# Nanobody variants against a Cytophagales antibiotic biosynthesis monooxygenase

The target was an antibiotic biosynthesis monooxygenase from Cytophagales.

Target sequence: MSLLLIANITAKPGCGPDLKPALLELVEAVRTEPACLLYELYESTESPDRFIMHERWPDQAGLDAHNQMPHMAAFQQKAGSLLDDVTLTKVEQ

Starting nanobody, numbered sequentially along the chain: QVQLVESGGGMVQPGGSLRLSCAASGFTFGGHDMHWVRRAPGKGPEWVSTIDLEGGRTYYADSVKGRFTISRDNAKNTLYLQMNSLKPEDTALYYCAKQKGFFSRNVGHFKYWGQGTQVTVSS

Folding the sequences together gives this model.
């Protein structure tokens, strides 16, 4: 049974173009995690400030390990000021 | 606009219990991990506890493990902290908090805080 996560990512107004490269860098780092089954960035066709991260993890332990990875903290330190909010939807499959 | 309103504080003797509540509005409560943070007199903020968006995972500072229980009711947009076996060092202003980014237990990443509710433990 795996976990599907949808992260709705909203940049501060006008900050999407600066946030996108940071998110792409994060994607590359997250895909190196042993537990990562899927980590794919989508951007809204209606706003340059809105993104979705589509994620899949094998179980809660894999997701917990992901949340503790140094690259997650590094992303927040580097790009956190560009964010307005991140809202999560988690579904067990 | 994000609003967080804490309640349930008071004075209690050592060994006593209190249950704190946090009423949340202005955001999708069930889409966010939620946190309790406390500020003791003369000290900076200290992370106390975190609960994930569905309530399935809970995390505690070592100083409160086994004594405090975080919970949430997403239908009521409410966060709770049950505090048992209270000690004088638990005396603090308690806040519920919401972060803007991804999962973190670092108080520097919490952007929205309530007004706080005072807990005083003294004999």
């Amino acid at each position: 049974m795996s976990l599907l996560l949808i992260a709705n990512i909203t940049a501060k107004p006008g900050c999407g173009p600066d946030l996108k490269p940071a998110l792409l860098e994060l994607v590359e780092a997250v895909r190196t995690e042993p537990a990562c089954l899927l980590y794919e960035l989508y951007e809204s066709t209606e706003s340059p400030d809105r993104f979705i991260m589509h994620e899949r993890w094998p179980d809660q332990a894999g997701l917990d390990a992901h949340n503790q990875m140094p690259h997650m903290a590094a992303f927040q330190q580097k790009a956190g000021s560009l964010l307005d909010d991140v809202t999560l939807t988690k579904v067990e499959q | 606009q994000v609003q967080l309103v804490e309640s349930g504080g008071g004075m209690v003797q050592p060994g006593g219990s209190l249950r704190l509540s946090c009423a949340a509005s202005g955001f999708t409560f069930g889409g966010h991990d939620m946190h309790w943070v406390r500020r003791a007199p003369g000290k900076g903020p200290e992370w106390v506890s975190t609960i994930d968006l569905e309530g399935g995972r809970t995390y505690y500072a070592d100083s409160v493990k086994g004594r405090f229980t975080i919970s949430r009711d997403n239908a009521k947009n409410t966060l709770y902290l049950q505090m048992n076996s209270l000690k004088p060092e638990d005396t603090a202003l308690y806040y519920c908090a919401k972060q803007k980014g991804f999962f973190s237990r670092n108080v520097g990443h919490f952007k929205y805080w309530g007004q706080g509710t005072q807990v005083t433990v003294s004999s």

All structures and changes in binding were predicted by computer, and none was measured experimentally.

## 1. G31M

The first candidate replaced Gly31 in the binder's CDR1 with methionine. The starting design had no reliable placement on the target, so the glycine had no assignable contacts. The calculation disfavored the substitution. Placement remained uncertain, leaving no contacts to explain the result, and the starting sequence stayed as the working design.

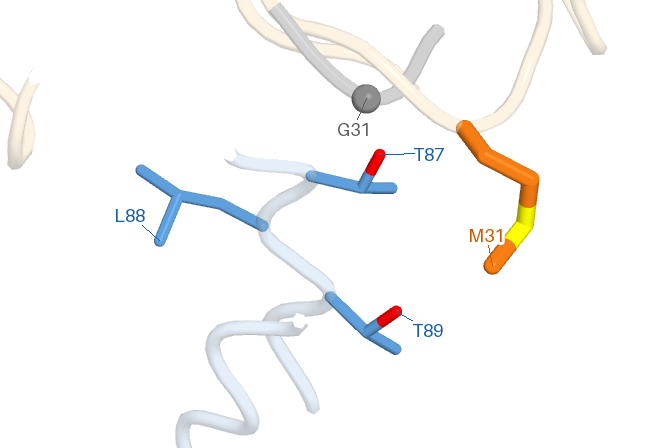
G31M is shown with target Thr87, Leu88 and Thr89, with the old residue in gray, the new one in orange and the target in blue. Only one of the repeated predictions is pictured each time, with dashes for its possible hydrogen bonds; the discussion ignores those that don't recur across predictions.

## 2. K100I

Lys100 in CDR3, likewise without assignable contacts, was changed to isoleucine. Computed binding went up, and this candidate became the working design. The nanobody now took a well-defined position, with Ile100 against target Leu83 and Asp84. A compact hydrophobic side chain probably suited the surface around Leu83 better than a long, charged one, despite the aspartate nearby.

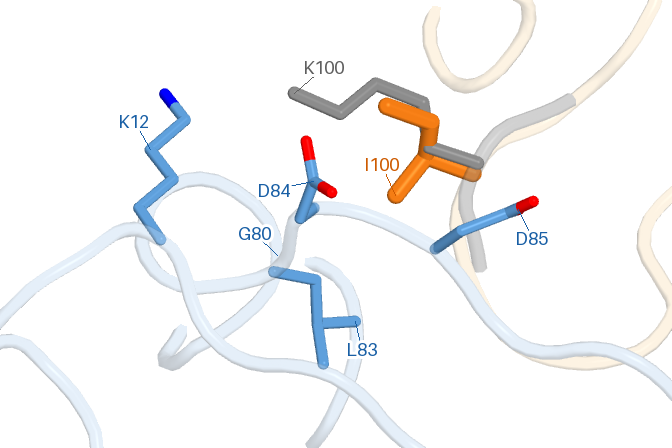
K100I is shown with target Leu83, Asp84 and Asp85.

## 3. F102W

Tryptophan replaced CDR3 Phe102, which lay against target Ile9, Met72, Phe75 and Val86. The substitution was predicted to be neutral and was not kept. Trp102 retained these partners and also reached target Ala7, suggesting that this hydrophobic pocket had room for a larger ring but was already well served by phenylalanine.

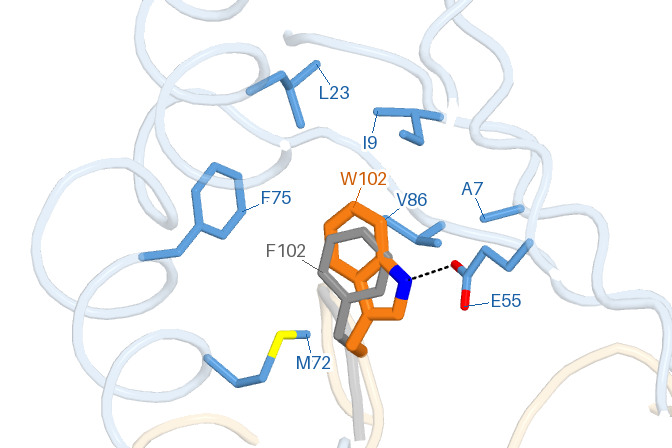
F102W is shown among target Ala7, Ile9, Met72, Phe75 and Val86.

## 4. F103I

The neighboring binder residue, Phe103, rested on target Asn67 and was exchanged for isoleucine. This candidate was a poorer predicted binder and was set aside. The complex could no longer be modelled with confidence. A flat ring can lie against an asparagine amide, a fit that a branched aliphatic group may have been unable to reproduce.

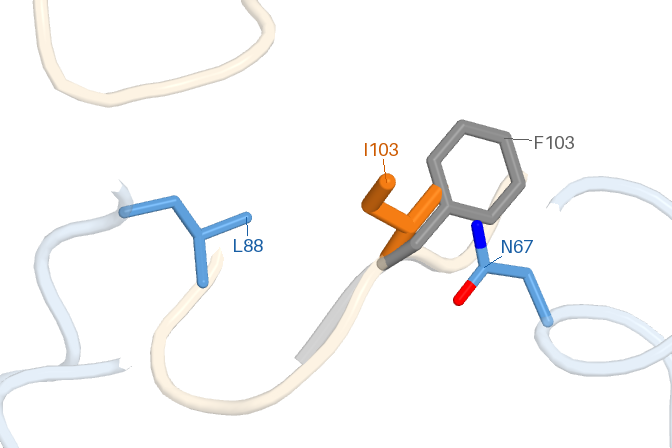
F103I is shown with target Asn67 and Leu88.

## 5. G31N

Asparagine was substituted for binder Gly31, which in the working design formed a main-chain hydrogen bond with the backbone of target Leu88. Computed binding went down, so glycine stayed. The candidate had no dependable binding orientation. Together with G31M, this suggested that the close backbone approach left little room for a side chain, or required a conformation most accessible to glycine.

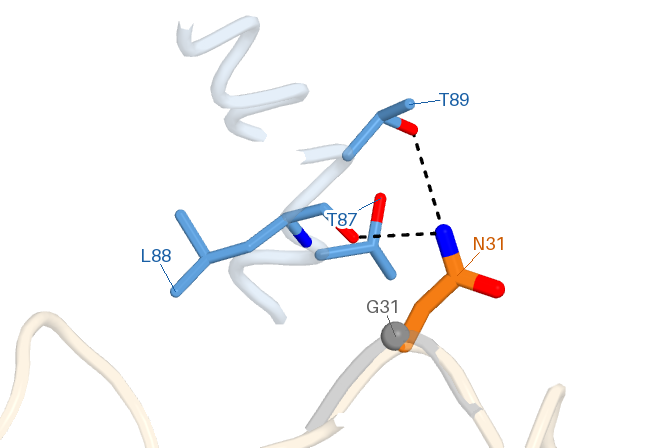
G31N is shown beside target Thr87, Leu88 and Thr89.

## 6. I100L

Binder Ile100, in contact with target Leu83 and Asp84, was changed to its isomer leucine. The substitution was predicted to be deleterious and was dropped. The nanobody's placement became uncertain, so hydrophobicity alone appeared insufficient here. Isoleucine branches at the β-carbon, next to the backbone, and may have steadied CDR3 in a way that neither leucine nor lysine could.

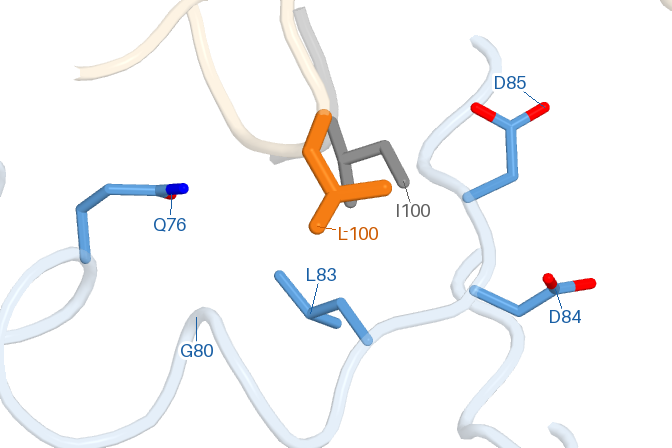
I100L is shown with target Gln76, Leu83 and Asp84.

## 7. G30S

Gly30 in CDR1, which only grazed target Leu88, was replaced by serine. Computed binding was essentially unchanged, and the working design kept glycine. Ser30 made the same marginal contact, consistent with a peripheral position where a small side chain mattered little.

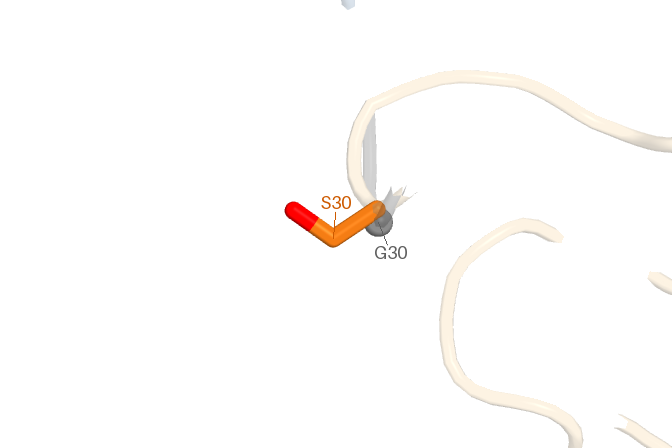
G30S is shown with no target residue near enough to be drawn.

## 8. F102P

Proline took the place of binder Phe102, the ring seated among target Ile9, Met72, Phe75 and Val86. The calculation disfavored this candidate, and Phe102 was retained. No reliable arrangement of the complex emerged. Since tryptophan had been tolerated, the loss of a large pocket-filling group was a likely cause, although proline could also have distorted the loop.

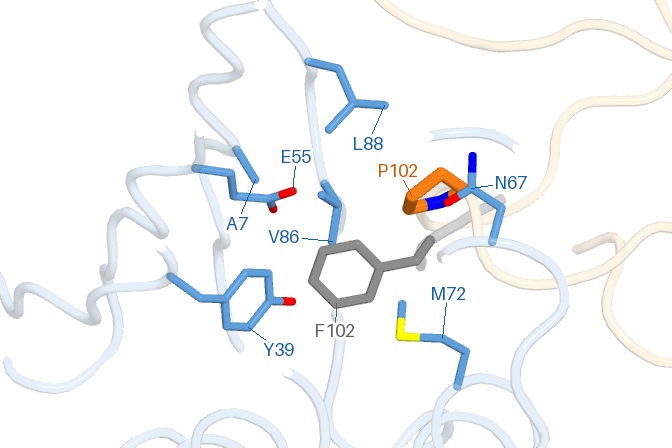
F102P is shown with target residues including Ala7, Met72 and Val86.

## 9. E54D

Glu54 in CDR2, which lay against target Lys90 and formed a salt bridge with it, was shortened to aspartate. The result was a better predicted binder and became the working design. Asp54 preserved the salt bridge, though not the packing in this model. Elsewhere, binder Lys111 no longer sat close to the like-charged target Lys12. A less flexible ion pair or the relief of that repulsion may have helped, but the two could not be separated.

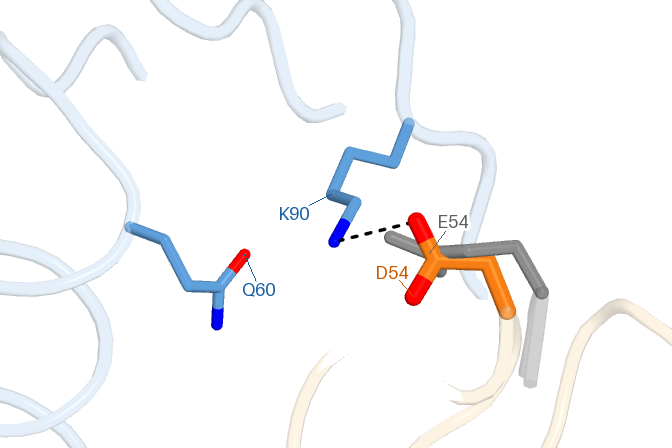
E54D is shown with target Gln60 and Lys90.

## 10. D33F

Asp33 in CDR1 had no consistent contact with the target and was changed to phenylalanine. The calculation showed no clear preference, so aspartate remained. Phe33 reached target Leu88, but this added hydrophobic contact brought no predicted advantage, perhaps because the binder already engaged that residue.

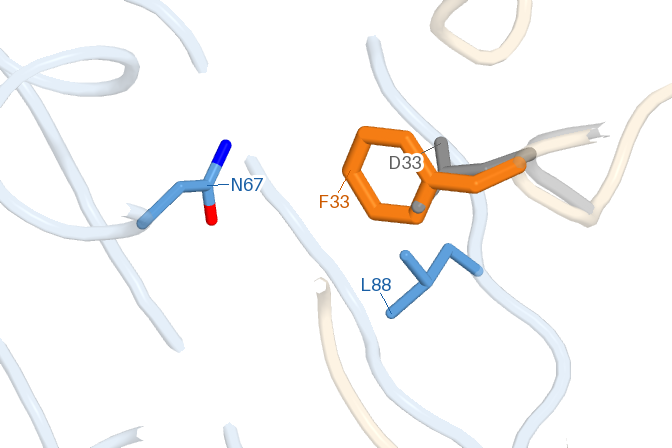
D33F is shown with target Asn67 and Leu88.

## 11. R57T

Threonine replaced CDR2 Arg57, which touched target Gln60 and Asp64 and formed a salt bridge with the latter. The substitution was predicted to be beneficial and was carried forward. Thr57 hydrogen-bonded to both residues and stayed in close contact with Asp64. Binder Asp52 also gained a hydrogen bond to target Gln60, while coming near the like charge of Asp64. The shorter side chain probably let CDR2 settle against this helix, with the hydrogen bonds outweighing the less favorable charge pairing.

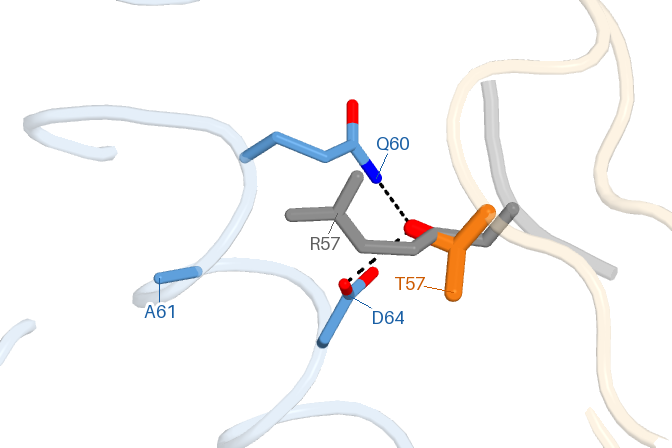
R57T is shown with target Gln60, Ala61 and Asp64.

## 12. D33F

D33F was next made in the working design carrying Thr57, where binder Asp33 still lacked a stable target partner. It was again predicted to be neutral and was not adopted. Phe33 met target Leu88 as before, and the backbone of binder Phe102 gained a hydrogen bond to target Gln76, but binder Leu53 lost contact with target Lys90. These changes may have offset one another.

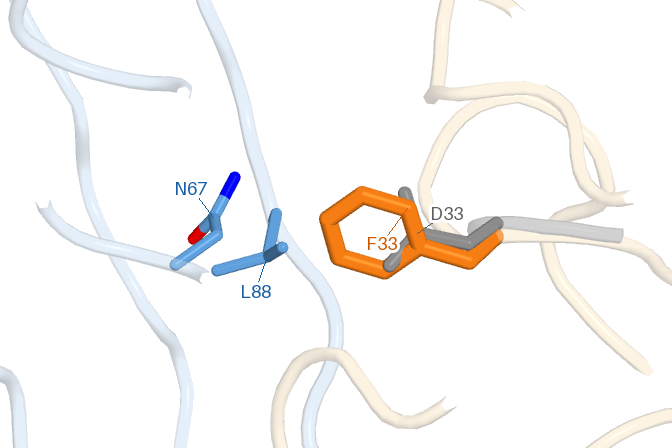
D33F is shown in the Thr57 background with target Asn67 and Leu88.

## 13. L53M

Leu53 in CDR2, nestled against target Leu88 and Lys90, was exchanged for methionine. Computed binding fell, and leucine was kept. Met53 touched the same residues and target Thr89 as well, so lost contacts did not explain the decline. Its more flexible chain may have been costlier to hold in place along this strand.

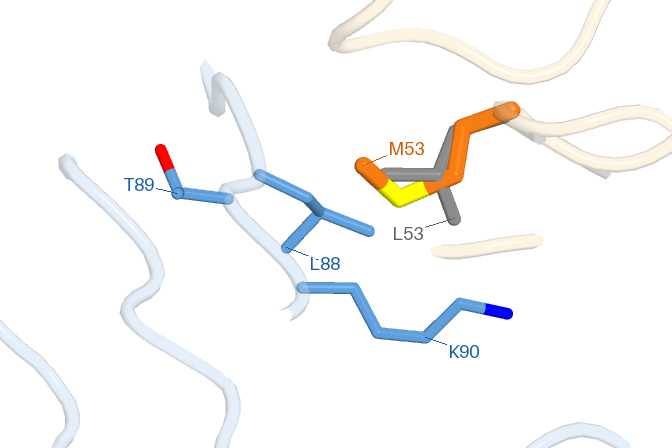
L53M is shown beside target Leu88, Thr89 and Lys90.

## 14. T28P

Proline was substituted for CDR1 Thr28, which leaned on target Thr87. The candidate was a comparable predicted binder, leaving the working design unchanged. Pro28 maintained the contact, which suggested that the threonine hydroxyl was dispensable and that the loop tolerated a constrained backbone here.

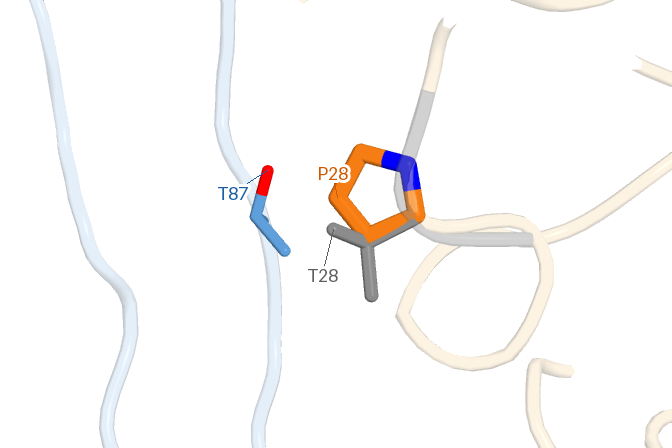
T28P is shown with target Thr87.

## 15. I100V

Binder Ile100, which at this stage touched target Leu83 and hydrogen-bonded through its backbone to target Gln76, was trimmed to valine. Computed binding held about level, and isoleucine stayed. Val100 preserved both interactions. Because valine is also β-branched, this supported the inference that shape near the backbone mattered more than side-chain length.

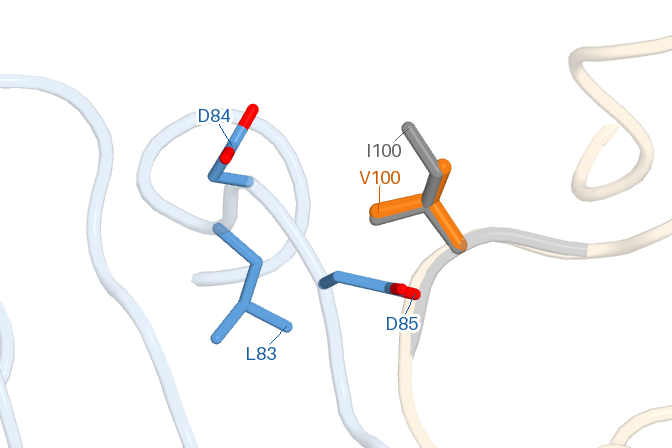
I100V is shown with target Leu83, Asp84 and Asp85.

## 16. H109D

His109 in CDR3, which contacted target Gln76, was changed to aspartate. The calculation favored the substitution, and it entered the working design. Asp109 rested on the same glutamine, so the contacts offered no clear explanation. Its smaller size or negative charge may have suited a loop carrying several basic residues.

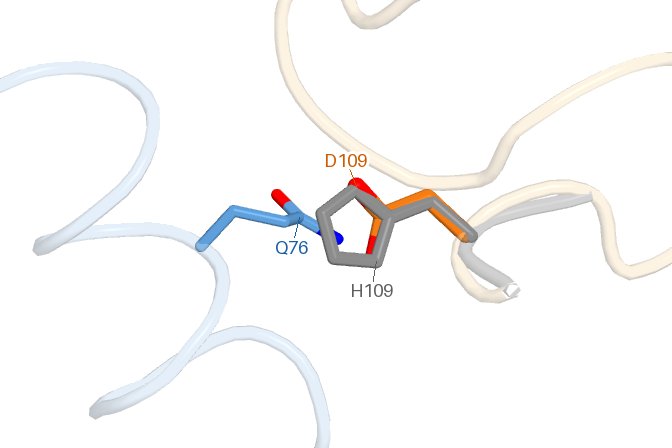
H109D is shown with target Gln76.

## The best design and what the predictions favored

The highest-ranked design carried E54D/R57T/K100I/H109D. It was a far better predicted binder than the starting nanobody, and its interface was modelled with confidence.

Final sequence: QVQLVESGGGMVQPGGSLRLSCAASGFTFGGHDMHWVRRAPGKGPEWVSTIDLDGGTTYYADSVKGRFTISRDNAKNTLYLQMNSLKPEDTALYYCAKQIGFFSRNVGDFKYWGQGTQVTVSS

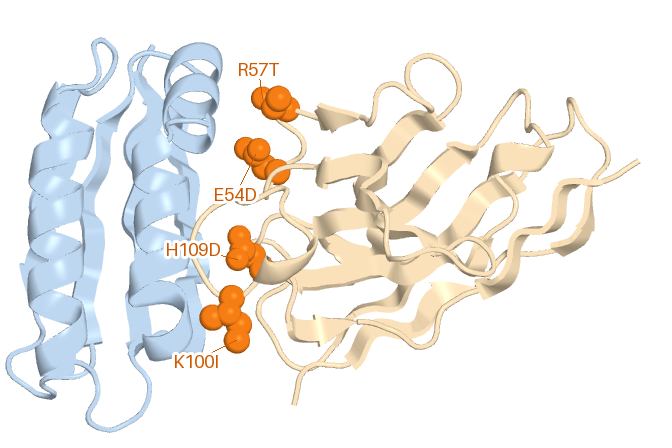
The final complex is shown with the target in pale blue, the binder in pale orange and the side chains that differ from the start as orange spheres.

In CDR3, the predictions favored a β-branched hydrophobic residue at position 100 beside target Leu83, a large aromatic at 102 against target Ile9, Met72, Phe75 and Val86, and phenylalanine at 103 against target Asn67. Aspartate was preferred to histidine at 109. In CDR1, they favored Gly31, whose backbone paired with that of target Leu88. In CDR2, they favored leucine at 53, aspartate at 54 opposite target Lys90, and threonine at 57 for hydrogen bonds to target Gln60 and Asp64.

Other polar contacts completed the modelled interface, although these positions were never varied. Binder Asp52 and Lys98 formed salt bridges with target Lys90 and Asp85, respectively. Hydrogen bonds linked binder His32 to target Val86 and Thr87, Tyr59 to target Asp64, and Arg105 to target Gln68.

The predictions argued against methionine or asparagine at binder position 31, methionine at 53, the longer glutamate at 54 and arginine at 57, lysine or leucine at 100, proline at 102 and isoleucine at 103. Positions 28, 30 and 33 tolerated the substitutions tried without benefit. Overall, the calculation favored aromatic anchors in CDR3 supported by compact, well-fitting side chains, and reaching additional target residues did not by itself improve predicted binding.